# Designing a minibinder against phosphoenolpyruvate guanylyltransferase

The target is phosphoenolpyruvate guanylyltransferase from a Chloroflexota bacterium.

Target sequence: MPATGWRAGMQYDQHMHVRVVVPHRGLEAAKTRLASVLSPDERGDLAARLLRRVLRTAHQVVPDVVVISPSADLAILVEESSGRLLVQRGMGLNTGLDQAREEAMKEGVDTLLVLHGDLPELDAPDVEALLAAVPSGGGGGVAIAPDRRGTGTNGLALRPPDAITFRFGTDSFAAHRAAAESAGVRFAIVQRPSLAFDLDTPEDLDEWLRSGVTA

Starting binder: MKKKIINKSELAKEYNEVRKSPEFEKLQRKVILAMIADPEIDQKKAMKTVVEFLLKRLERKKK

Computed backbone of the complex, before any changes:
């Protein structure tokens, strides 16, 4: 890791060094649950668009943005969006996030913000709200943003970066909340419609569209 | 011609009929392709696509 005489963004202020980490499987593995609706090329295009939106939006608030992925094929897209690719060595989402967290802590990152790469409505105020929600004070803090169903986690901000164990996967919202409770770490829940919408399946789209038709 | 109505309840009913029809996949595809084409797509823009689709269906039923 570079610590040569300059650093991007928050790295110059130890009390304010924030890093965003976006886990991503790669474009070829992307959106396979949409295969009934989209061709492989269209799924890759959608995934690329979603990832660019998340990276550029995050960069408006936090200069230090990293994508963690087993796929090196993301490098150009990530660099064009002002991010940096970290290629993960182990299998699985939580393993990649652990690797990204280890790097962040070695580099003096004070707050780690994990965002999924498939949030089509993400906006800068969502990123700001997550960071602002992390409880201050001793003992550390976590801000958790659920998905629309309240079962997954679309954003997770941690101060320090190892405040809780990563539990992405089935029922991750409850798992992250329980991890904070077990660790005695204070937490806040951030519910914002634009942050809560992730596009992964035809059913996700159906639920979102139904709510819009009835609203 | 009774139309002050294309109200939300009527659109919701028509959406639910589409969900049970062969057109559902076509509607979802139209919405996703609009999202790919427009980097600023959000629920309001997606809803324009849905509403247009539903209104065309309702007009065909008028016949």
């Amino acid at each position: 890791m570079p610590a040569t005489g300059w650093r991007a963004g928050m790295q110059y202020d130890q009390h304010m060094h924030v890093r965003v980490v976006v886990p991503h499987r790669g474009l070829e593995a992307a959106k396979t649950r949409l295969a009934s609706v989209l061709s492989p090329d269209e799924r890759g295009d959608l995934a690329a668009r979603l990832l660019r939106r998340v990276l550029r939006t995050a960069h408006q608030v936090v200069p230090d943005v990293v994508v963690i992925s087993p796929s090196a094929d993301l490098a150009i897209l990530v660099e064009e969006s002002s991010g940096r690719l970290l290629v993960q060595r182990g299998m699985g989402l939580n393993t990649g996030l652990d690797q990204a967290r280890e790097e962040a802590m070695k580099e003096g990152v004070d707050t780690l913000l994990v965002l999924h790469g498939d949030l089509p409505e993400l906006d800068a105020p969502d990123v700001e709200a997550l960071l602002a929600a992390v409880p201050s004070g001793g003992g550390g803090g976590v801000a958790i943003a659920p998905d629309r169903r309240g079962t997954g986690t679309n954003g997770l901000a941690l101060r320090p970066p190892d405040a809780i164990t990563f539990r992405f996967g089935t029922d991750s919202f409850a798992a992250h909340r329980a991890a904070a409770e077990s660790a005695g770490v204070r937490f806040a829940i951030v519910q914002r419609p634009s942050l809560a919408f992730d596009l992964d399946t035809p059913e996700d789209l159906d639920e979102w569209l139904r709510s819009g038709v009835t609203a | 011609m009774k139309k002050k109505i294309i109200n939300k309840s009527e659109l919701a009913k028509e959406y639910n009929e589409v969900r049970k029809s062969p057109e559902f996949e076509k509607l979802q595809r139209k919405v996703i392709l609009a999202m790919i084409a427009d980097p600023e797509i959000d629920q309001k823009k997606a809803m324009k696509t849905v509403v247009e689709f539903l209104l065309k269906r309702l007009e065909r039923k008028k016949k």

All structures and outcomes here are computed, not measured, and real binding may differ.

## Helices 1 and 2

What does Y15F do in helix 1, where the binder's tyrosine hydrogen-bonds to target D206 and rests against L209, R210 and V213? Predicted binding is reduced, and the starting design remains the parent. Phenylalanine keeps the packing but loses the bond to D206, so the hydroxyl probably matters.

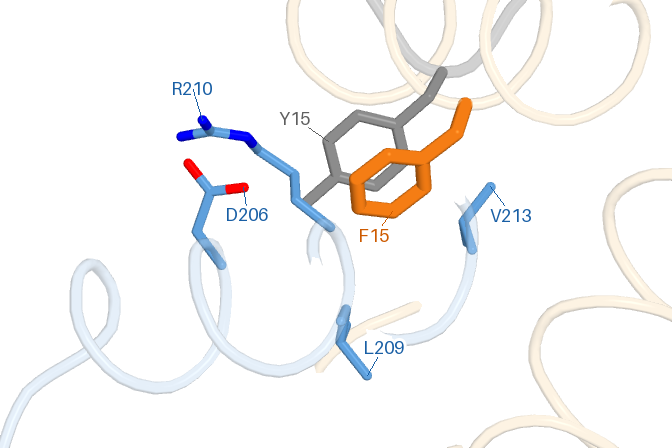
Y15F beside target D206, L209, R210 and V213, with the old side chain gray, the new one orange and target residues blue. Dashes in these pictures mark polar contacts in a single prediction; a bond that most other predictions lack is treated as absent in the text.

How do L11Y, R19K, R29Y and E40L fare together? Binder L11 grazes target V213, R19 forms a salt bridge with target D206, R29 bonds to target E42 and the V37 backbone, and E40 skims target R49 and R53. The predicted effect is strongly negative, and the variant is dropped. The model cannot place it reliably. Replacing both salt-bridging arginines may contribute, but no change is isolated.

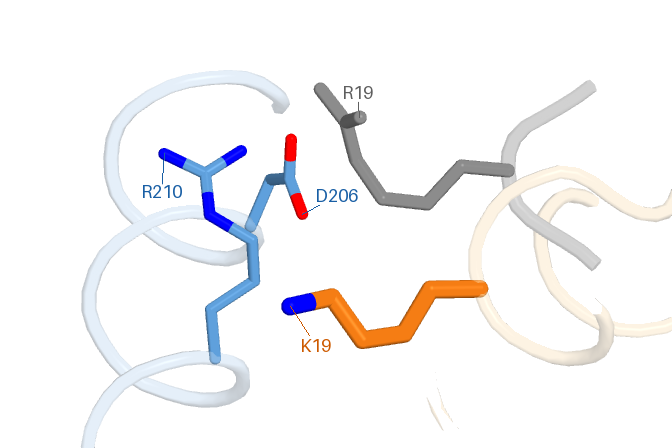
R19K near target D206 and R210, with the variant laid onto the parent's pose.

What about the charge reversal E25R in helix 2, where the glutamate only brushes target S36 and V37? It is predicted to be tolerated, and the parent stands. Arginine gains a hydrogen bond to target S36, which apparently adds little at this edge of the interface.

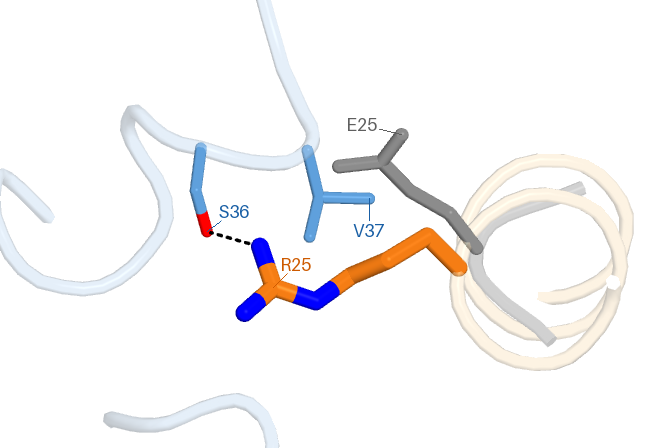
E25R beside target S36 and V37.

What happens with R19Q, at an arginine that pairs with target D206 but also lies against the like-charged R210? Predicted binding is reduced, so R19 stays. Glutamine hydrogen-bonds to both target residues, and binder N16 gains a bond to R210. The lost salt bridge and packing seem to outweigh these bonds and any relief from repulsion.

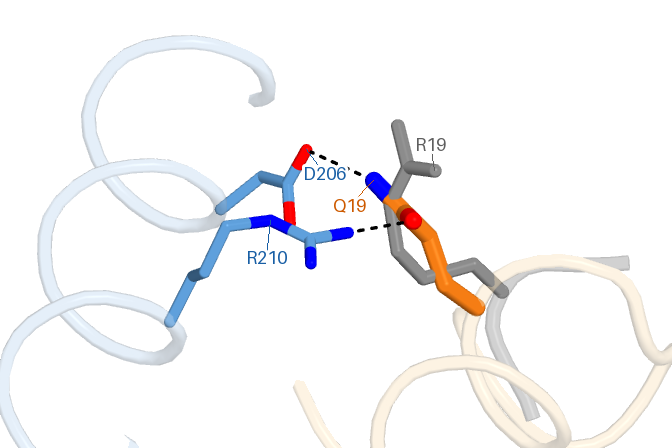
R19Q beside target D206 and R210.

And Y15A, which removes the ring lying across target L209, R210 and V213 along with its bond to D206? It is predicted to be very damaging and is discarded. No dependable binding arrangement emerges. Since phenylalanine costs less, the ring itself probably helps anchor helix 1.

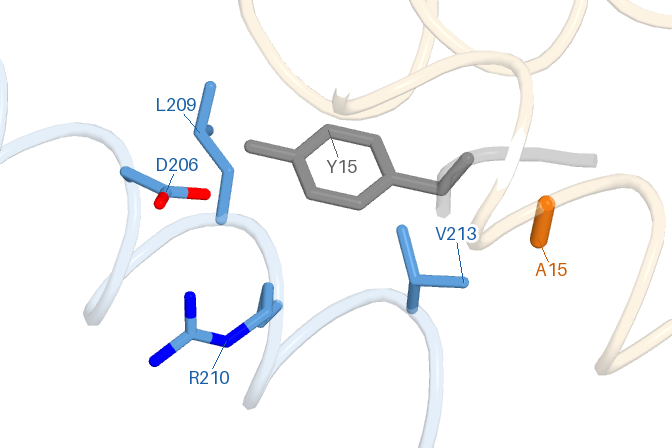
Y15A near target D206, L209, R210 and V213, with the variant laid onto the parent's pose.

## Around target L205 and W208

What comes of pairing L11V with Q43N? Binder L11 hardly reaches target V213, while Q43, in helix 3, leans on target W208 and hydrogen-bonds to its backbone and to S211. The predicted effect is positive, and this variant becomes the parent. V11 now sits against target V213. N43 stays on target W208 but bonds instead to R49, E121 and the P120 backbone. Either the closer nonpolar fit or the rearranged bonds could be responsible.

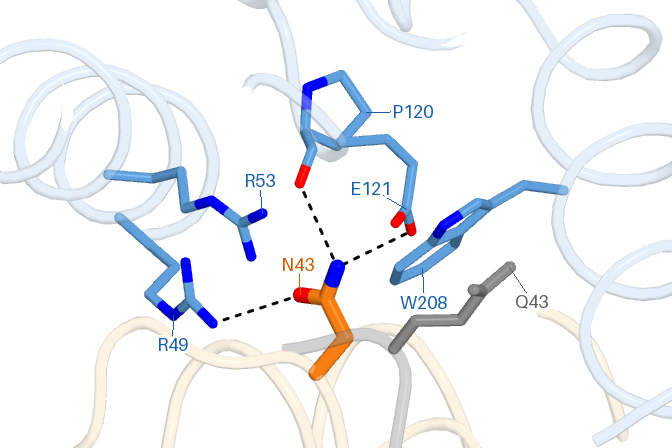
Q43N among target R49, R53, P120, E121 and W208, with the old binder laid onto the new pose.

How does M47I fare in helix 3, where the methionine lies against target W208 and G212? Predicted binding is greatly reduced, and M47 is retained. Isoleucine only grazes those residues, suggesting that a short, branched side chain cannot match the reach of flexible methionine.

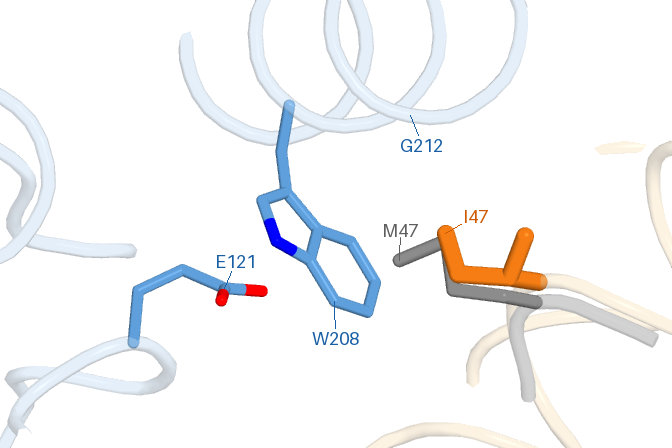
M47I near target E121, W208 and G212.

What does I32L do in helix 2, where the isoleucine nestles among target L38, L46 and L205? The change is predicted to be advantageous and is carried forward. Leucine meets the same residues, and binder I36 gains contact with target E42. Leucine's shape may suit this hydrophobic patch better, and it generally favors helices more than isoleucine does.

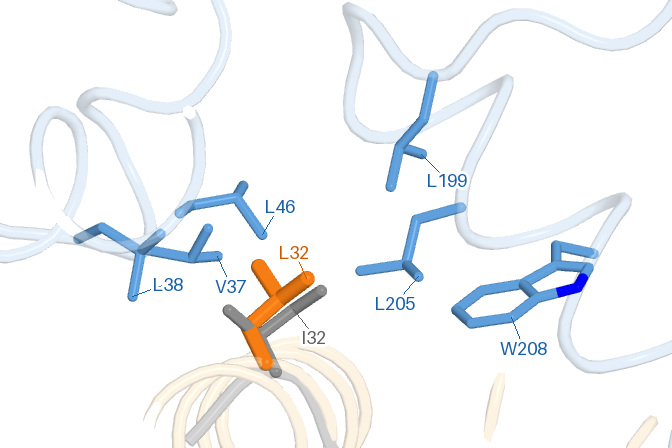
I32L among target V37, L38, L46, L199, L205 and W208.

What about Q28L, one turn away, where the glutamine touches target P202 and L205 and hydrogen-bonds to the P202 backbone? The predicted effect is strongly negative, so the parent keeps Q28. Leucine preserves the packing but not the bond. Binder L32 also loses target L46, I41 loses target R56, and N43 loses its bond to target R49, so the cost may come from a wider shift in this parent's fit.

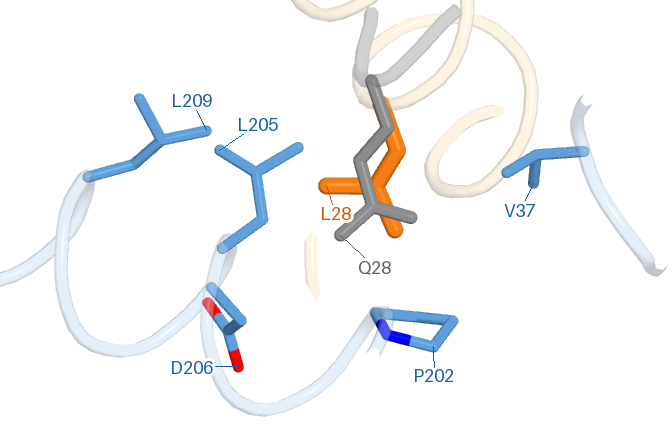
Q28L among target V37, P202, L205, D206 and L209.

## The binder's loop and its flanking helices

What follows from combining I41V and N43D? In the loop, binder I41 rests on target R52, R53 and R56, while N43 bonds to target R49 and the P120 backbone and touches W208. Predicted binding is reduced, and neither change is kept. V41 contacts target R49 and R53, and D43 forms salt bridges with both but loses the P120 bond. That loss or the smaller valine may offset the charge pairing.

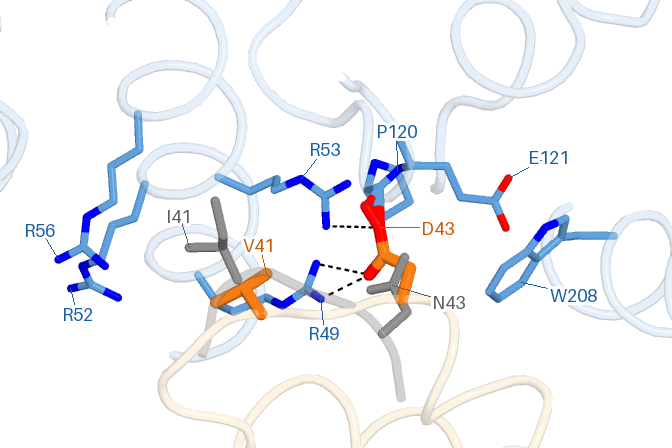
I41V and N43D among target R49, R52, R53, R56, P120, E121 and W208.

How does F24M affect helix 2, where the ring lies against target D206? Predicted binding is unchanged, and F24 stays. Methionine makes the same contact, so an aromatic ring seems unnecessary here.

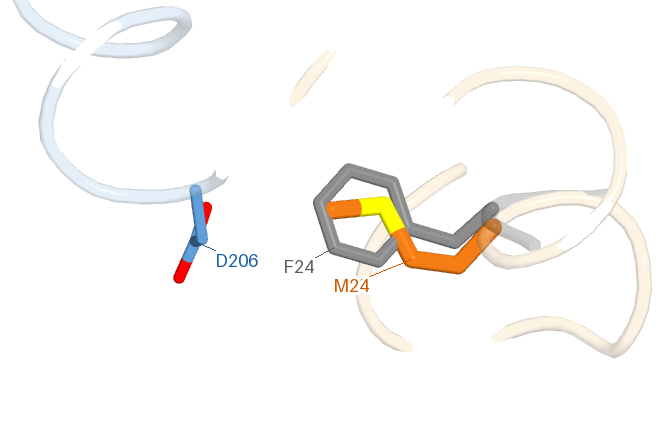
F24M beside target D206.

What about E40W, at a loop position with no consistent target contact? It is predicted to be highly damaging and is set aside. Tryptophan lies against target R56, and binder M47 gains contact with target G212, but these gains do not explain the result. Losing a negative charge near the target's arginines is one possible cause.

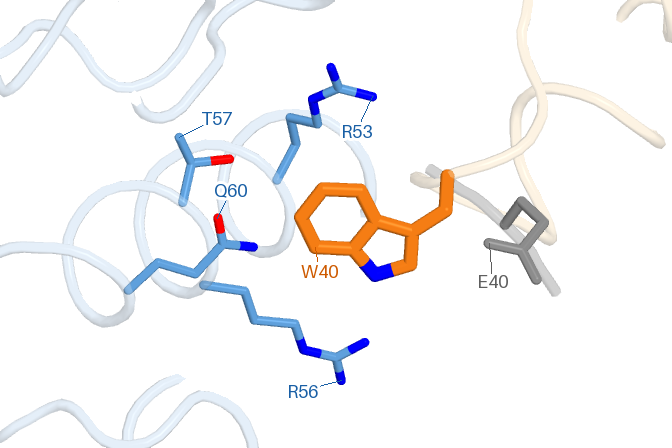
E40W near target R53, R56, T57 and Q60, with the old binder laid onto the new pose.

## Across the three helices and the loop

What happens when A12V, Q28L, N43Q and L55G arrive together? Binder A12 skims target T214, Q28 bonds to the target's P202 backbone, N43 bonds to target R49 and P120, and L55 has no lasting target contact. Predicted binding is improved, and all four pass into the new parent. V12 meets target V213, L28 lies on target P202 and L205, and Q43 regains its bonds to target S211 and the W208 backbone. G55 stays clear of the target. No single change can take the credit, but Q28L was very costly alone, so its effect appears to depend on the surrounding sequence.

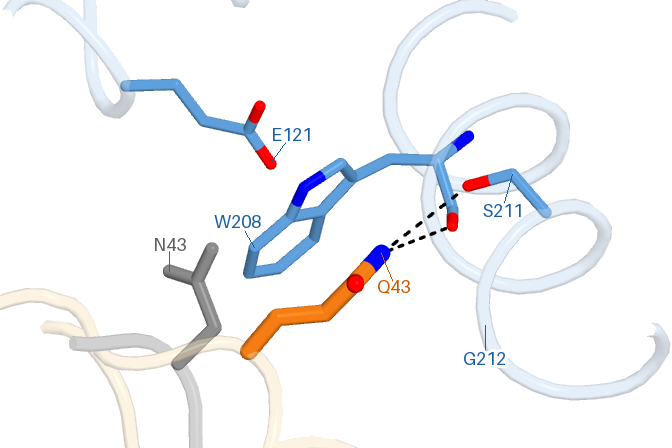
N43Q among target E121, W208, S211 and G212, with the old binder laid onto the new pose.

How does E25K fare, now that the glutamate rests against target V37? The predicted effect is neutral, and the parent is kept. Lysine holds the same contact, though the binder's loop loses some of its own. As with arginine, charge seems to matter little here.

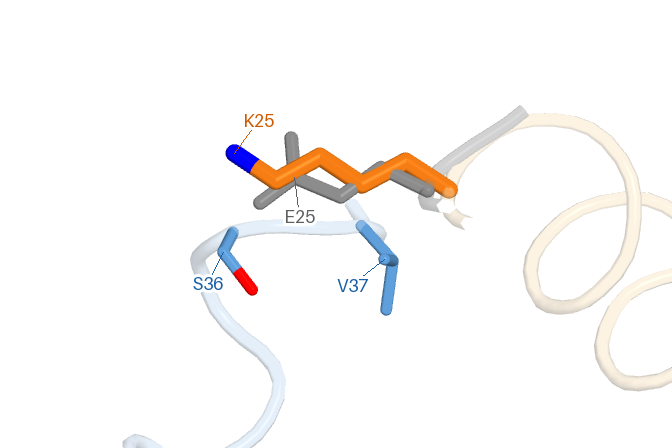
E25K beside target S36 and V37.

And K56E, at a helix 3 lysine that makes no regular contact with the target? It is predicted to be tolerated but is not adopted. Glutamate also stays out of contact, which probably explains the indifference, although some interactions around the binder's loop rearrange.

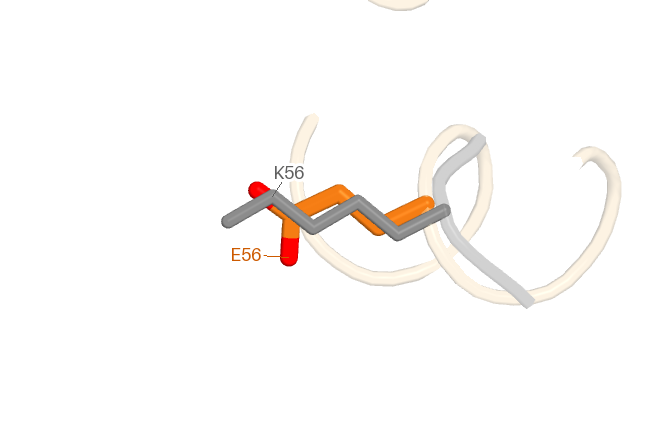
K56E, with no target residue close enough to be drawn.

What do V12A, I36E, A46S and V50A do as a group? Binder V12 touches target V213, I36 lies along target E42, D45 and L46, A46 meets target W208, and V50 meets target L209. The predicted effect is severely negative, and the parent stands. The model finds no trustworthy placement. Each change shrinks a nonpolar contact or makes it polar, and E36 would face acidic residues, but their shares cannot be separated.

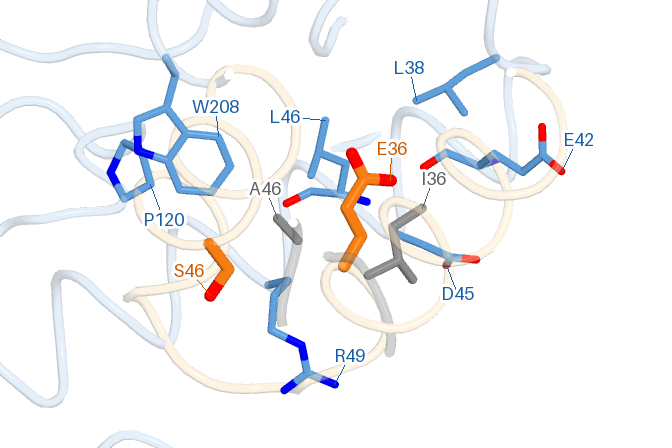
I36E and A46S near target L38, E42, D45, L46, R49, P120 and W208, with the variant laid onto the parent's pose.

What does I41Y do in the loop, where the isoleucine now contacts target R49, L50, R53 and P120? It is predicted to be advantageous and is kept. Tyrosine itself only brushes target R49, but binder M35 gains contact with target L46 and R49, including a hydrogen bond from its backbone to R49. The benefit may therefore be indirect, through a resettling of the end of helix 2.

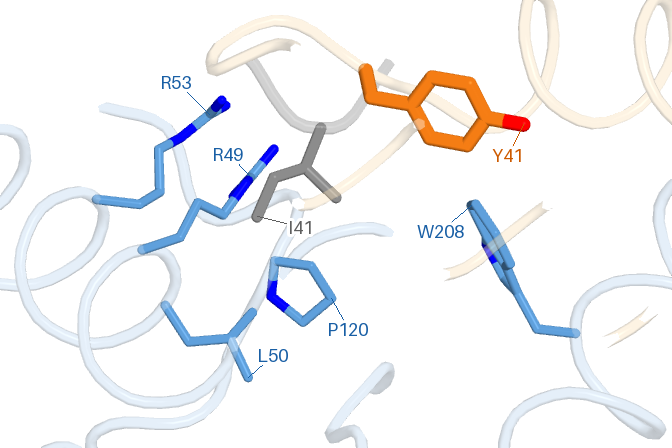
I41Y near target R49, L50, R53, P120 and W208.

## What the target wants from a binder

The I41Y variant is the best design overall, with a confidently modelled interface and predicted binding greatly improved over the start. It carries L11V, A12V, Q28L, I32L, I41Y and L55G, with position 43 back to glutamine.

Final binder: MKKKIINKSEVVKEYNEVRKSPEFEKLLRKVLLAMIADPEYDQKKAMKTVVEFLGKRLERKKK

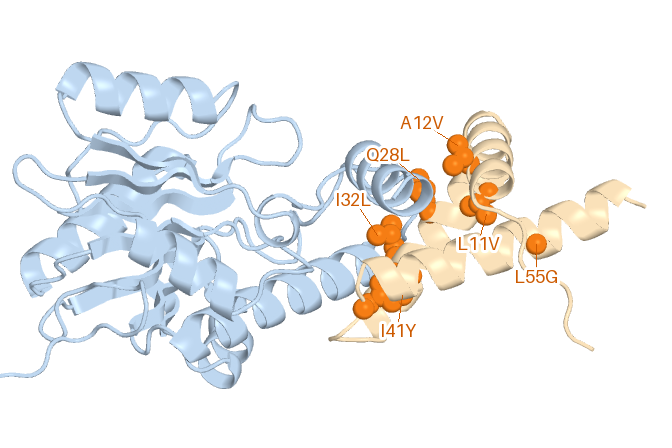
The final complex, with the target pale blue, the binder pale orange and side chains that differ from the start as orange spheres.

The predictions favor nonpolar cover for the target's surface from L205 to V213, supplied by binder V11, V12, Y15, V31, A46, V50 and a long methionine at 47. Target D206 is best served by both the Y15 hydroxyl and the R19 charge. In helix 2, binder L32, M35 and I36 cover the patch around target L38 and L46, with leucine preferred to isoleucine at 32, while R29 pairs with target E42.

Binder position 43 suits a neutral amide beside target W208, and the loop does better with tyrosine than isoleucine at 41. Leucine at 28 is favored only in company with other changes. Positions 24, 25 and 56 accept the substitutions tried.

The predictions argue against trimming Y15, neutralizing R19, putting isoleucine at 47 or tryptophan at 40, and stripping several nonpolar contacts at once. They also give little reason to chase extra hydrogen bonds or salt bridges at the expense of existing packing.